# Reading a Binder Interface on a Deaminase-Reductase Domain

## The starting design and how it sits

The target is the C-terminal domain of a bacterial bifunctional deaminase-reductase from Kurthia. The binder is a 76-residue minibinder made of short helices. Everything here, structures and outcomes alike, is computed by a structure prediction model rather than measured, and real binding may differ.

Target sequence: MKRVKLYIAMSLDGYISTPDGSIDFLNKVEGEGDNGYLAFYSTIGTVVMGSLTYDWILRHARVFPYAQRRCYVMTSKERMNNANVTFTQQSPAELVTQIQQDSERDIWLAGGAKLVESFLQADLVDEMILTIAPVVLGEGIPLFSERVPMSDWKLIQTQNYNQFVELTYKKEE

Starting binder sequence: MKKFSHESFERFAALTPKEMGLTDEEVEELFKLLKNKDFEKLESLGYSDEQLLYVFAMYIIETDNVDVFFEFMKRR

Backbone model:
């Protein structure tokens, strides 16, 4: 089944970044090997991200990190596609349906928080794989905004990577 | 210290070889060792764990050959 997977790290108190978008708090945390990333990444055929996340990558990355995957950037603006990404104004549901017709592999919902909000509002997330850093940020951009509807999830797996805890949840039916 | 995650890929993708203390030629040579799975030679060259993780990350981004990393980690 071609599942939509939210795979993301957050602070102990539920933030994915500082208010200004920094993820530096993750860099000082001791992990183990690749923290399971490559096993996850191997299941992925398509990456979906918001335009703010894409623009952040453009400002900071010298090489597009997902060049070997099909990538969609969801945006309200018309933007010209390039070798790395397809920009789309489709709804989350329309995009997921389209990807699932053409791909055997899973969909990585890479963020940011606004995109996560819209996918959860549309009930499109099948799995959450959350890596929790042992850091209390006190403020920041929360993974789950106040606009995210209540939903129930079943714990499937826990995994430690030194000081990180990874939790895998599947959507309750 | 071996920290390697999707955030590490994004962090490494932001860095040049020079910023990691490597020349472009060194990265090219290390890529050949990874392609040939010559891990004994790779380890003998004295690069730091972070330099090796950077090279693995850049190699995987370029080639999608994730198995090379798993094979290397099994030896350790």
């Amino acid at each position: 089944m071609k599942r939509v997977k939210l795979y993301i790290a957050m602070s102990l108190d539920g933030y994915i970044s500082t208010p200004d978008g920094s993820i530096d708090f993750l860099n000082k945390v001791e992990g183990e090997g690749d923290n399971g990333y490559l096993a996850f990444y191997s299941t992925i055929g398509t990456v979906v991200m918001g335009s703010l996340t894409y623009d952040w990558i453009l400002r900071h990355a010298r090489v597009f990190p997902y060049a070997q995957r099909r990538c969609y950037v969801m945006t309200s603006k018309e933007r010209m596609n390039n070798a790395n990404v397809t920009f789309t104004q489709q709804s989350p549901a329309e995009l997921v349906t389209q990807i699932q017709q053409d791909s055997e592999r899973d969909i990585w919902l890479a963020g940011g928080a606004k995109l996560v909000e819209s996918f959860l509002q549309a009930d499109l997330v099948d799995e959450m794989i959350l890596t929790i850093a042992p850091v209390v940020l006190g403020e920041g951009i929360p993974l789950f905004s106040e606009r995210v509807p209540m939903s129930d999830w079943k714990l499937i797996q826990t995994q430690n990577y030194n000081q990180f805890v990874e939790l895998t949840y599947k959507k309750e039916e | 210290m071996k920290k390697f995650s999707h955030e590490s890929f994004e962090r490494f993708a932001a860095l040049t070889p020079k910023e990691m203390g490597l020349t472009d030629e060194e990265v090219e040579e290390l890529f050949k060792l990874l392609k040939n799975k010559d891990f004994e030679k790779l380890e003998s060259l004295g690069y730091s764990d972070e330099q090796l993780l950077y090279v693995f990350a850049m190699y995987i981004i370029e080639t999608d050959n994730v198995d090379v990393f798993f094979e290397f980690m099994k030896r350790r």

In the starting design, the binder's N-terminal loop runs beside the target loop around Asn27 to Asn35. Lys3 hydrogen-bonds to the backbone of the target's Asn27, and Phe4 lies against Gly33 and Asp34. Helix 1 follows, with Phe9 against the target's Tyr37 and Leu38 and Glu10 hydrogen-bonded to Tyr66. From helix 4, Ile61 meets the target's Pro65, and just beyond it Asp64 forms a salt bridge with Arg69. In helix 5, Phe69 and Phe70 cover Leu38.

## The N-terminal loop and helix 1

Problem: Phe4 sits in the binder's first loop, beside the target's Gly33 and Asp34. What does the mutation Phe4Leu do?

Solution: It brings a large predicted gain, so Leu4 is carried forward in the running best. Leu4 keeps a backbone hydrogen bond with Gly33 and its contact with Asp34, but gives up the backbone bond with Asn35. Elsewhere, Lys3 adds a bond to the backbone of the target's Leu26 and touches Phe164, while His6 bonds to Tyr66. Leucine's smaller size may suit this spot, though that is an inference.

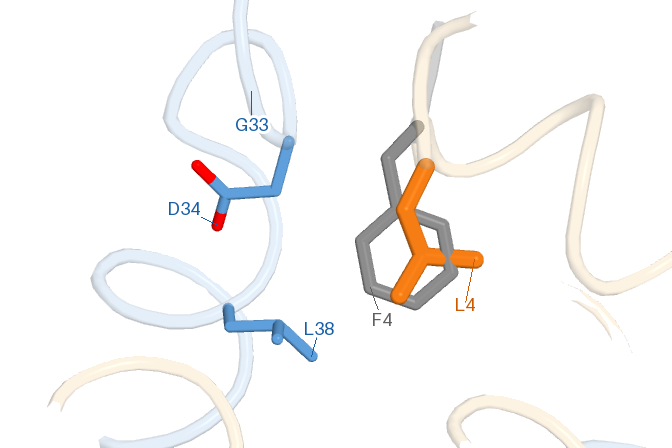
Close-up of Phe4Leu with the old side chain gray, the new one orange, and the target's Gly33, Asp34 and Leu38 blue. Only one of the repeated predictions is pictured each time, with dashes for its possible hydrogen bonds; the description keeps to bonds found in a majority of the models.

Problem: The next design combines Leu4Lys/Glu7Gln/Phe9Gly, one mutation in the loop and two on helix 1. How does it compare with the running best?

Solution: Predicted binding is much weaker, and the running best stands. Before the change, Leu4 touches the target's Asp34, Glu7 rests on Ile23 and Leu26, and Phe9 covers Tyr37 and Leu38. The model finds no pose it trusts for the new design, so its contacts can't be read. Glycine has no side chain to replace phenylalanine's, which probably hurts, but the three shares can't be separated.

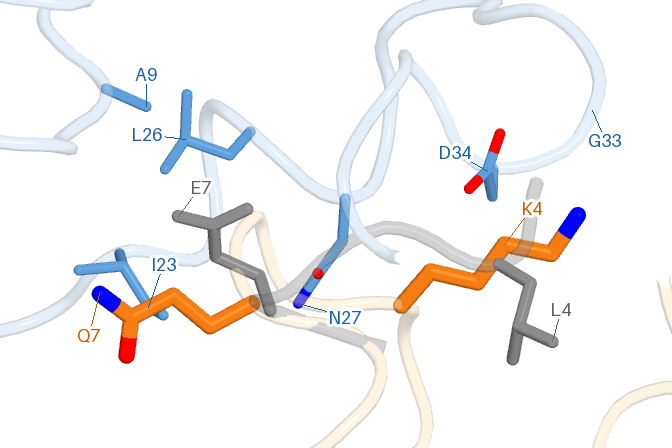
Close-up of Leu4Lys and Glu7Gln, laid onto the earlier design's pose, with the target's Ala9, Ile23, Leu26, Asn27, Gly33 and Asp34.

Problem: Glu10His/Thr63Ser/Phe69Leu touches helix 1, helix 4 and helix 5 at once. Is predicted binding improved, unchanged or reduced?

Solution: It is greatly reduced, and none of the three is kept. In the running best, Glu10 hydrogen-bonds to the target's Tyr66, Thr63 makes only slight contact with Gln68, and Phe69 lies on Gly33, Asp34 and Leu38. The new design has no reliable predicted pose. Leucine lacks phenylalanine's aromatic ring, a possible part of the loss, yet nothing here isolates it.

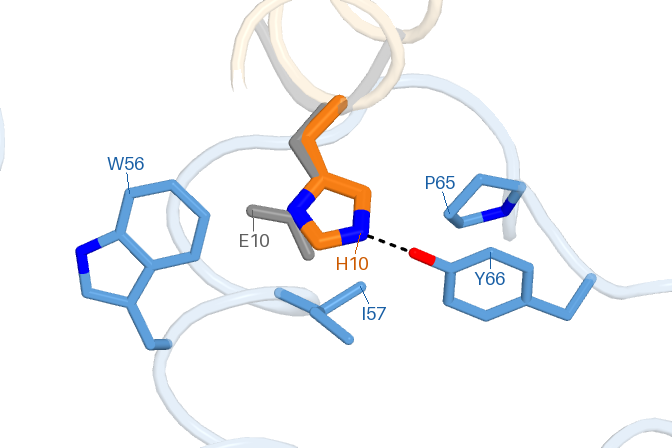
Close-up of Glu10His with the target's Trp56, Ile57, Pro65 and Tyr66.

## Helix 5 and the surfaces beside it

Problem: Lys3Val/Ile61His/Val66Leu spans the first loop, helix 4 and helix 5. What is the combined effect?

Solution: A large predicted loss, so the running best is unchanged. Lys3 had bonded to the backbone of the target's Leu26 and Val29; Val3 only touches Gly33. His61 gains hydrogen bonding around Phe64 and Gln68, and Leu66 reaches Tyr41 and Ser42 as well as Leu38. These additions don't rescue the design. Valine can't replace lysine's side-chain hydrogen bonds, which may matter, but the mutations came together.

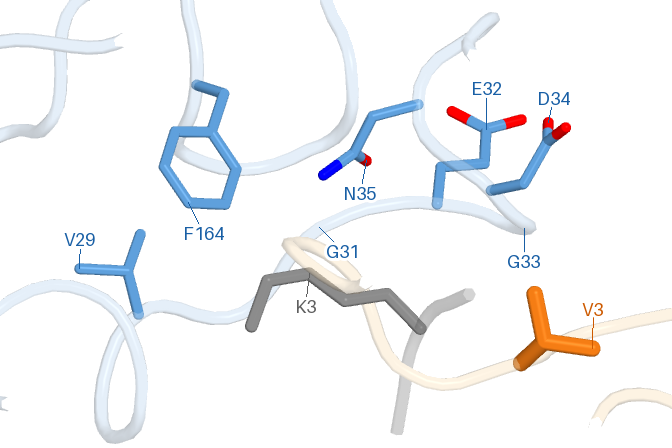
Close-up of Lys3Val with the target's Val29, Gly31, Glu32, Gly33, Asp34, Asn35 and Phe164.

Problem: Phe70, on helix 5, lies over the target's Leu38 and Ala39. What follows from Phe70Tyr?

Solution: Predicted binding is stronger, and Tyr70 joins Leu4 in the running best. The new side chain stays against Leu38, hydrogen-bonds to the target's Asp34 and also bonds to the backbone of Ala39. Tyrosine keeps the aromatic ring and adds a polar hydroxyl, which likely accounts for the gain.

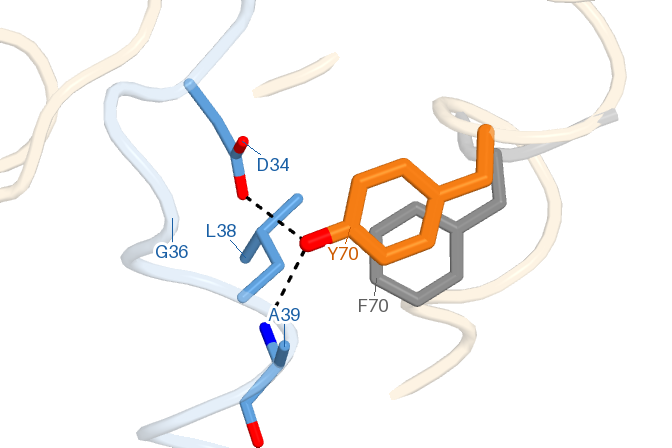
Close-up of Phe70Tyr with the target's Asp34, Gly36, Leu38 and Ala39.

Problem: Lys2Arg/Leu4Lys/Asp64Trp changes two residues in the first loop and one in the loop after helix 4. Does the running best give way?

Solution: No; there is a large predicted loss. Lys2 had only a faint contact with the target's Gly33, Leu4 bonded to Gly33 through its backbone, and Asp64 held a salt bridge with Arg69. The altered design yields no dependable pose. Tryptophan carries no charge to pair with Arg69, a likely cost, though its share is unknown.

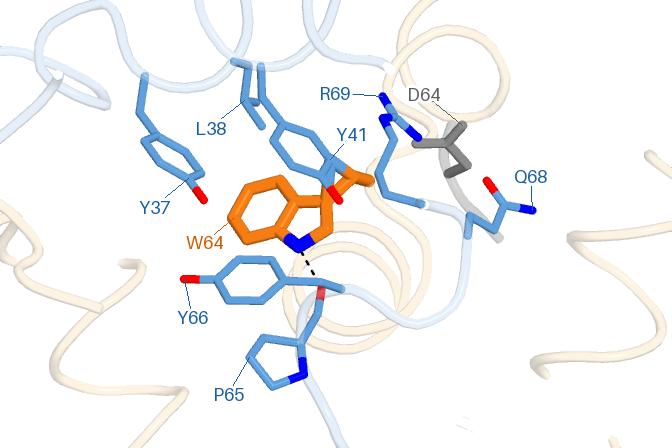
Close-up of Asp64Trp with the target's Tyr37, Leu38, Tyr41, Pro65, Tyr66, Gln68 and Arg69.

Problem: Phe69 neighbors Tyr70 on helix 5 and touches the target's Gly33, Asp34 and Leu38. What does Phe69Tyr do by itself?

Solution: Predicted binding is far weaker, so Phe69 stays. Tyr69 keeps Leu38 but loses Gly33 and Asp34. Lys3, across the interface, loses its bonds to the backbone of the target's Leu26 and Asn27. These losses fit the result, but don't show why so small a mutation costs so much.

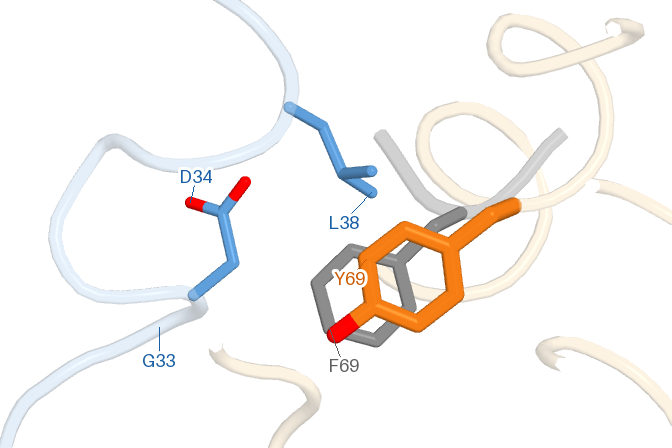
Close-up of Phe69Tyr with the target's Gly33, Asp34 and Leu38.

## Helix 1, helix 4 and the target's 61 to 69 stretch

Problem: Leu4Ile/Ala13Ile/Asp64Glu swaps each residue for a fairly similar one, in the first loop, on helix 1 and after helix 4. Are such mild mutations tolerated together?

Solution: Not according to the model, which gives a large predicted loss; the running best holds. Previously, Ala13 shared backbone hydrogen bonds with the target's Arg62 and Val63, while Asp64 paired with Arg69. No trustworthy pose remains to show what replaced them. Isoleucine is bulkier than alanine and may crowd position 13, but the trio can't be untangled.

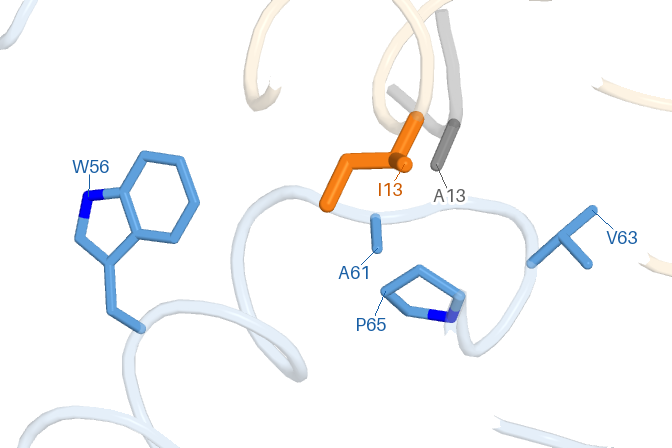
Close-up of Ala13Ile, laid onto the earlier design's pose, with the target's Trp56, Ala61, Val63 and Pro65.

Problem: Leu15 lies in the loop after helix 1, at the edge of the interface near the target's Arg62. What does Leu15Met change?

Solution: Very little: predicted binding is about unchanged, and Leu15 is retained. Both side chains make only marginal contact with Arg62. Both are also nonpolar, which is consistent with the even result.

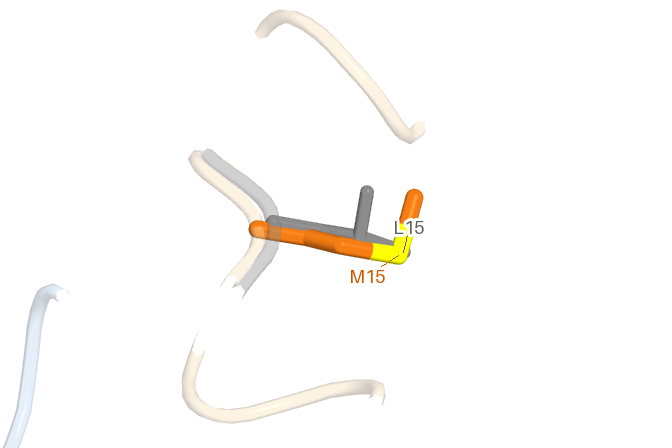
Close-up of Leu15Met, with no target residue close enough to be drawn.

Problem: Ile61, on helix 4, rests against the target's Pro65. What happens with Ile61Asp alone?

Solution: A large predicted loss, and the running best keeps Ile61. The model no longer offers a pose it trusts, so new contacts are unknown. A charged aspartate is probably a poor stand-in for a nonpolar side chain beside proline.

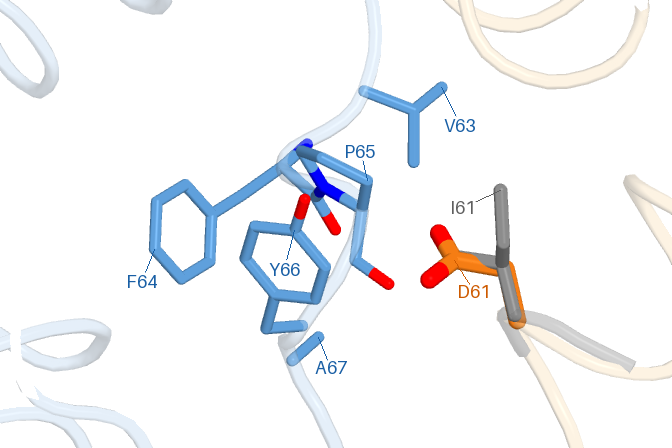
Close-up of Ile61Asp, laid onto the earlier design's pose, with the target's Val63, Phe64, Pro65, Tyr66 and Ala67.

Problem: His6Tyr/Glu62Lys/Tyr70Ile alters helix 1, helix 4 and helix 5. Where does that leave the interface?

Solution: Predicted binding is far weaker, and all three mutations are dropped. The binder shifts on the target. His6 had touched Tyr37 and Trp108 and bonded to Tyr66; Tyr6 instead meets Ala9, Leu26, Thr131 and Phe164. Lys62 still makes its backbone hydrogen bond to Gln68, but Ile70 has no lasting contact. Isoleucine can't make tyrosine's side-chain hydrogen bonds, one plausible factor among several.

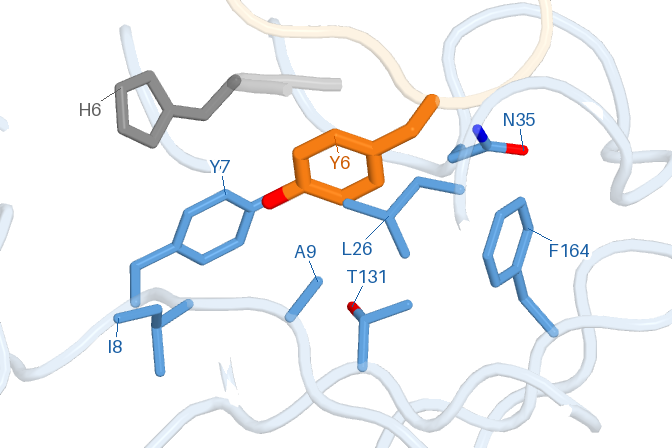
Close-up of His6Tyr, with the old binder laid onto the new pose, and the target's Tyr7, Ile8, Ala9, Leu26, Asn35, Thr131 and Phe164.

Problem: Val66, at helix 5, touches the target's Leu38. How does Val66Asp fare?

Solution: There is a plain predicted loss, so Val66 remains. Asp66 still touches Leu38, so the contact list alone doesn't explain the drop. A charge next to a nonpolar leucine is a likely reason.

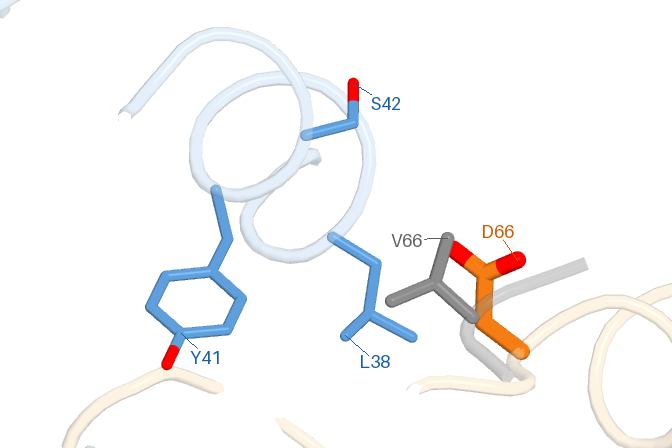
Close-up of Val66Asp with the target's Leu38, Tyr41 and Ser42.

## The first loop, revisited with its neighbors

Problem: Lys3Gln/Ser5Asp/Tyr70Lys changes two loop residues and one on helix 5. Does the balance tip either way?

Solution: Predicted binding is roughly unchanged, and the running best stays as it was. Gln3 keeps a bond to the backbone of the target's Val29 and gains one to Gly31, but loses those to Leu26 and Asn27. Asp5 adds a hydrogen bond to Asn35, while Lys70 loses tyrosine's steady contacts. Gains and losses may offset each other.

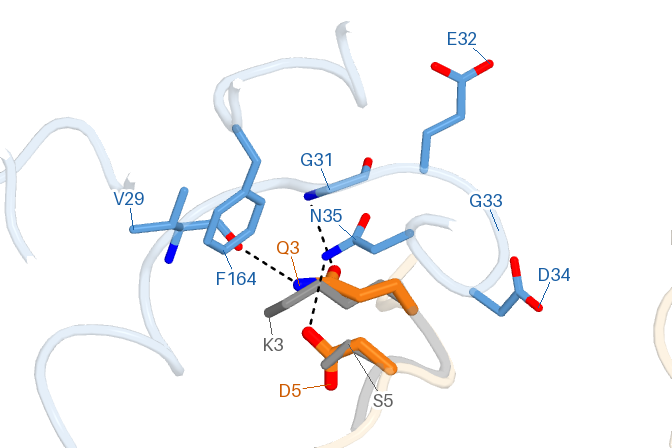
Close-up of Lys3Gln and Ser5Asp with the target's Val29, Gly31, Glu32, Gly33, Asp34, Asn35 and Phe164.

Problem: Ser5Asp/Glu7Ala/Phe69Tyr joins a loop mutation to one on helix 1 and one on helix 5. What does the set do?

Solution: It gives a predicted gain, and all three mutations enter the running best beside Leu4 and Tyr70. Asp5 hydrogen-bonds to the target's Asn35, where Ser5 only touched it. Ala7 keeps Leu26 but loses Ile23, and Tyr69 holds Asp34 and Leu38. Aspartate's polar side chain may help at Asn35, yet the gain belongs to the set; Phe69Tyr alone was costly in the earlier background.

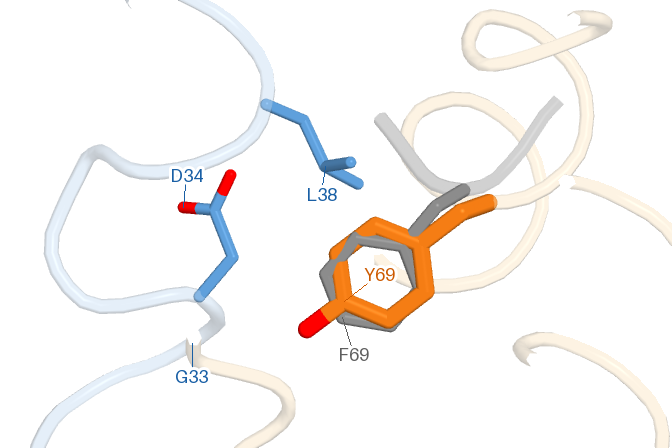
Close-up of Phe69Tyr with the target's Gly33, Asp34 and Leu38.

Problem: With those mutations in place, what does Lys3Gln do on its own?

Solution: Predicted binding is weaker, and Lys3 is kept. Gln3 holds the backbone of the target's Val29 but loses its bonds at Leu26 and Asn27 and its contact with Phe164. Tyr69 also loses Asp34. Glutamine is shorter than lysine, which may limit its reach.

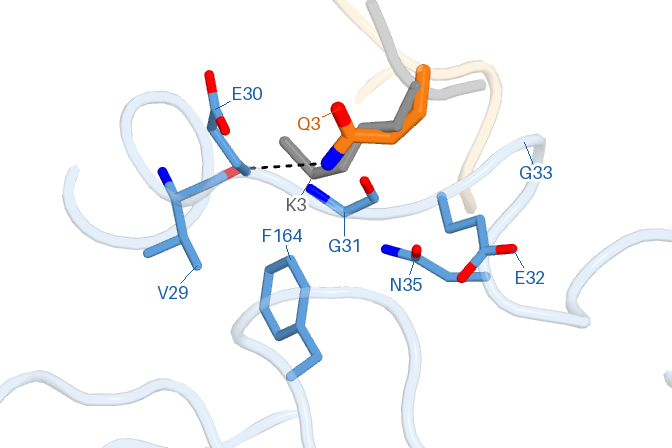
Close-up of Lys3Gln with the target's Val29, Glu30, Gly31, Glu32, Gly33, Asn35 and Phe164.

Problem: Ala14, near the end of helix 1, lightly touches the target's His60, Ala61 and Arg62. What does Ala14Gly change?

Solution: Predicted binding is reduced, so Ala14 stays. Gly14 makes the same light contacts, which leaves the drop unexplained at that position. Farther away, Met58 gains Val63, while Tyr70 no longer packs against Asp34.

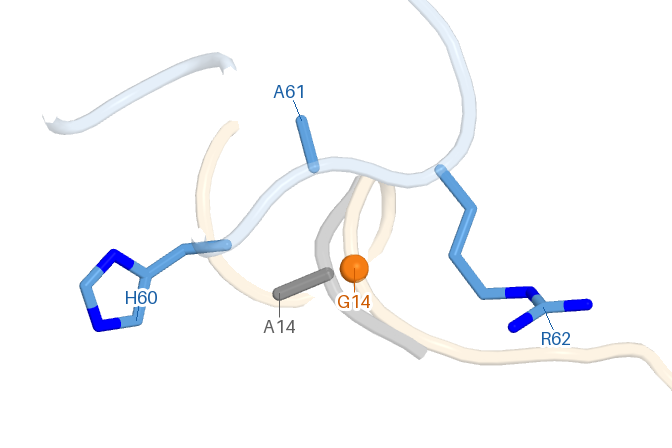
Close-up of Ala14Gly with the target's His60, Ala61 and Arg62.

Problem: Ala14Gly/Leu15Met/Asn65Asp places the glycine beside a second mutation and adds a third in the loop before helix 5. What is the result?

Solution: Predicted binding is about unchanged, and the running best isn't replaced. Positions 14 and 15 keep their slight contacts, and residue 65 has no steady one before or after. Tyr69 gains a hydrogen bond to the backbone of the target's Gly33. The contacts don't settle what offsets the loss seen with Ala14Gly alone.

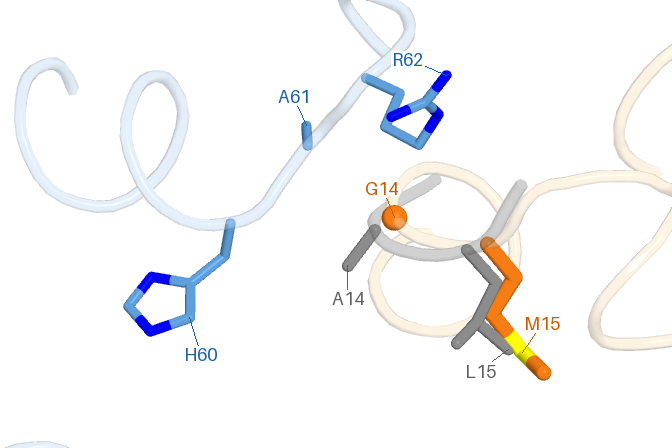
Close-up of Ala14Gly and Leu15Met with the target's His60, Ala61 and Arg62.

## The best design

The overall best is the starting design with Phe4Leu/Ser5Asp/Glu7Ala/Phe69Tyr/Phe70Tyr. It shows a large predicted gain over the start, with a confidently predicted interface.

Best binder sequence: MKKLDHASFERFAALTPKEMGLTDEEVEELFKLLKNKDFEKLESLGYSDEQLLYVFAMYIIETDNVDVYYEFMKRR

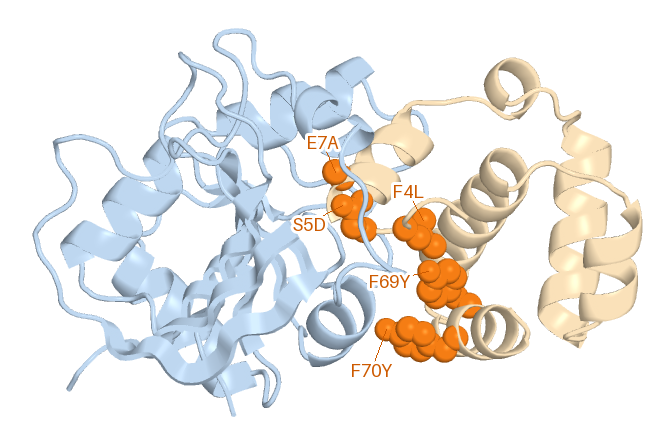
The whole final complex, target pale blue and binder pale orange, with side chains that differ from the start as orange spheres.

## What this target wants from a binder

The predictions favor a first loop that follows the target's Leu26 to Asn35. Lysine at position 3 suits the backbone there better than glutamine when tested alone. Leucine at position 4 beats phenylalanine; lysine and isoleucine appear only in losing sets. Aspartate at position 5 adds a bond to Asn35, though its own worth is untested.

Around the target's Leu38, they favor nonpolar and aromatic side chains: valine rather than aspartate at position 66, and tyrosine at position 70, which also bonds to Asp34. Position 69 depends on its surroundings, since tyrosine loses alone but gains within a set. Phenylalanine at position 9 also covers Leu38, but its replacement was tested only in company.

Beside Pro65, isoleucine at position 61 is favored, and aspartate is best avoided. Aspartate at position 64 pairs with Arg69, so keeping it looks prudent, although no mutation there was tested singly. Alanine at position 14 is preferred over glycine alone, while position 15 accepts leucine or methionine. Above all, the predictions warn against judging by contact count: several designs gain contacts and still lose predicted binding.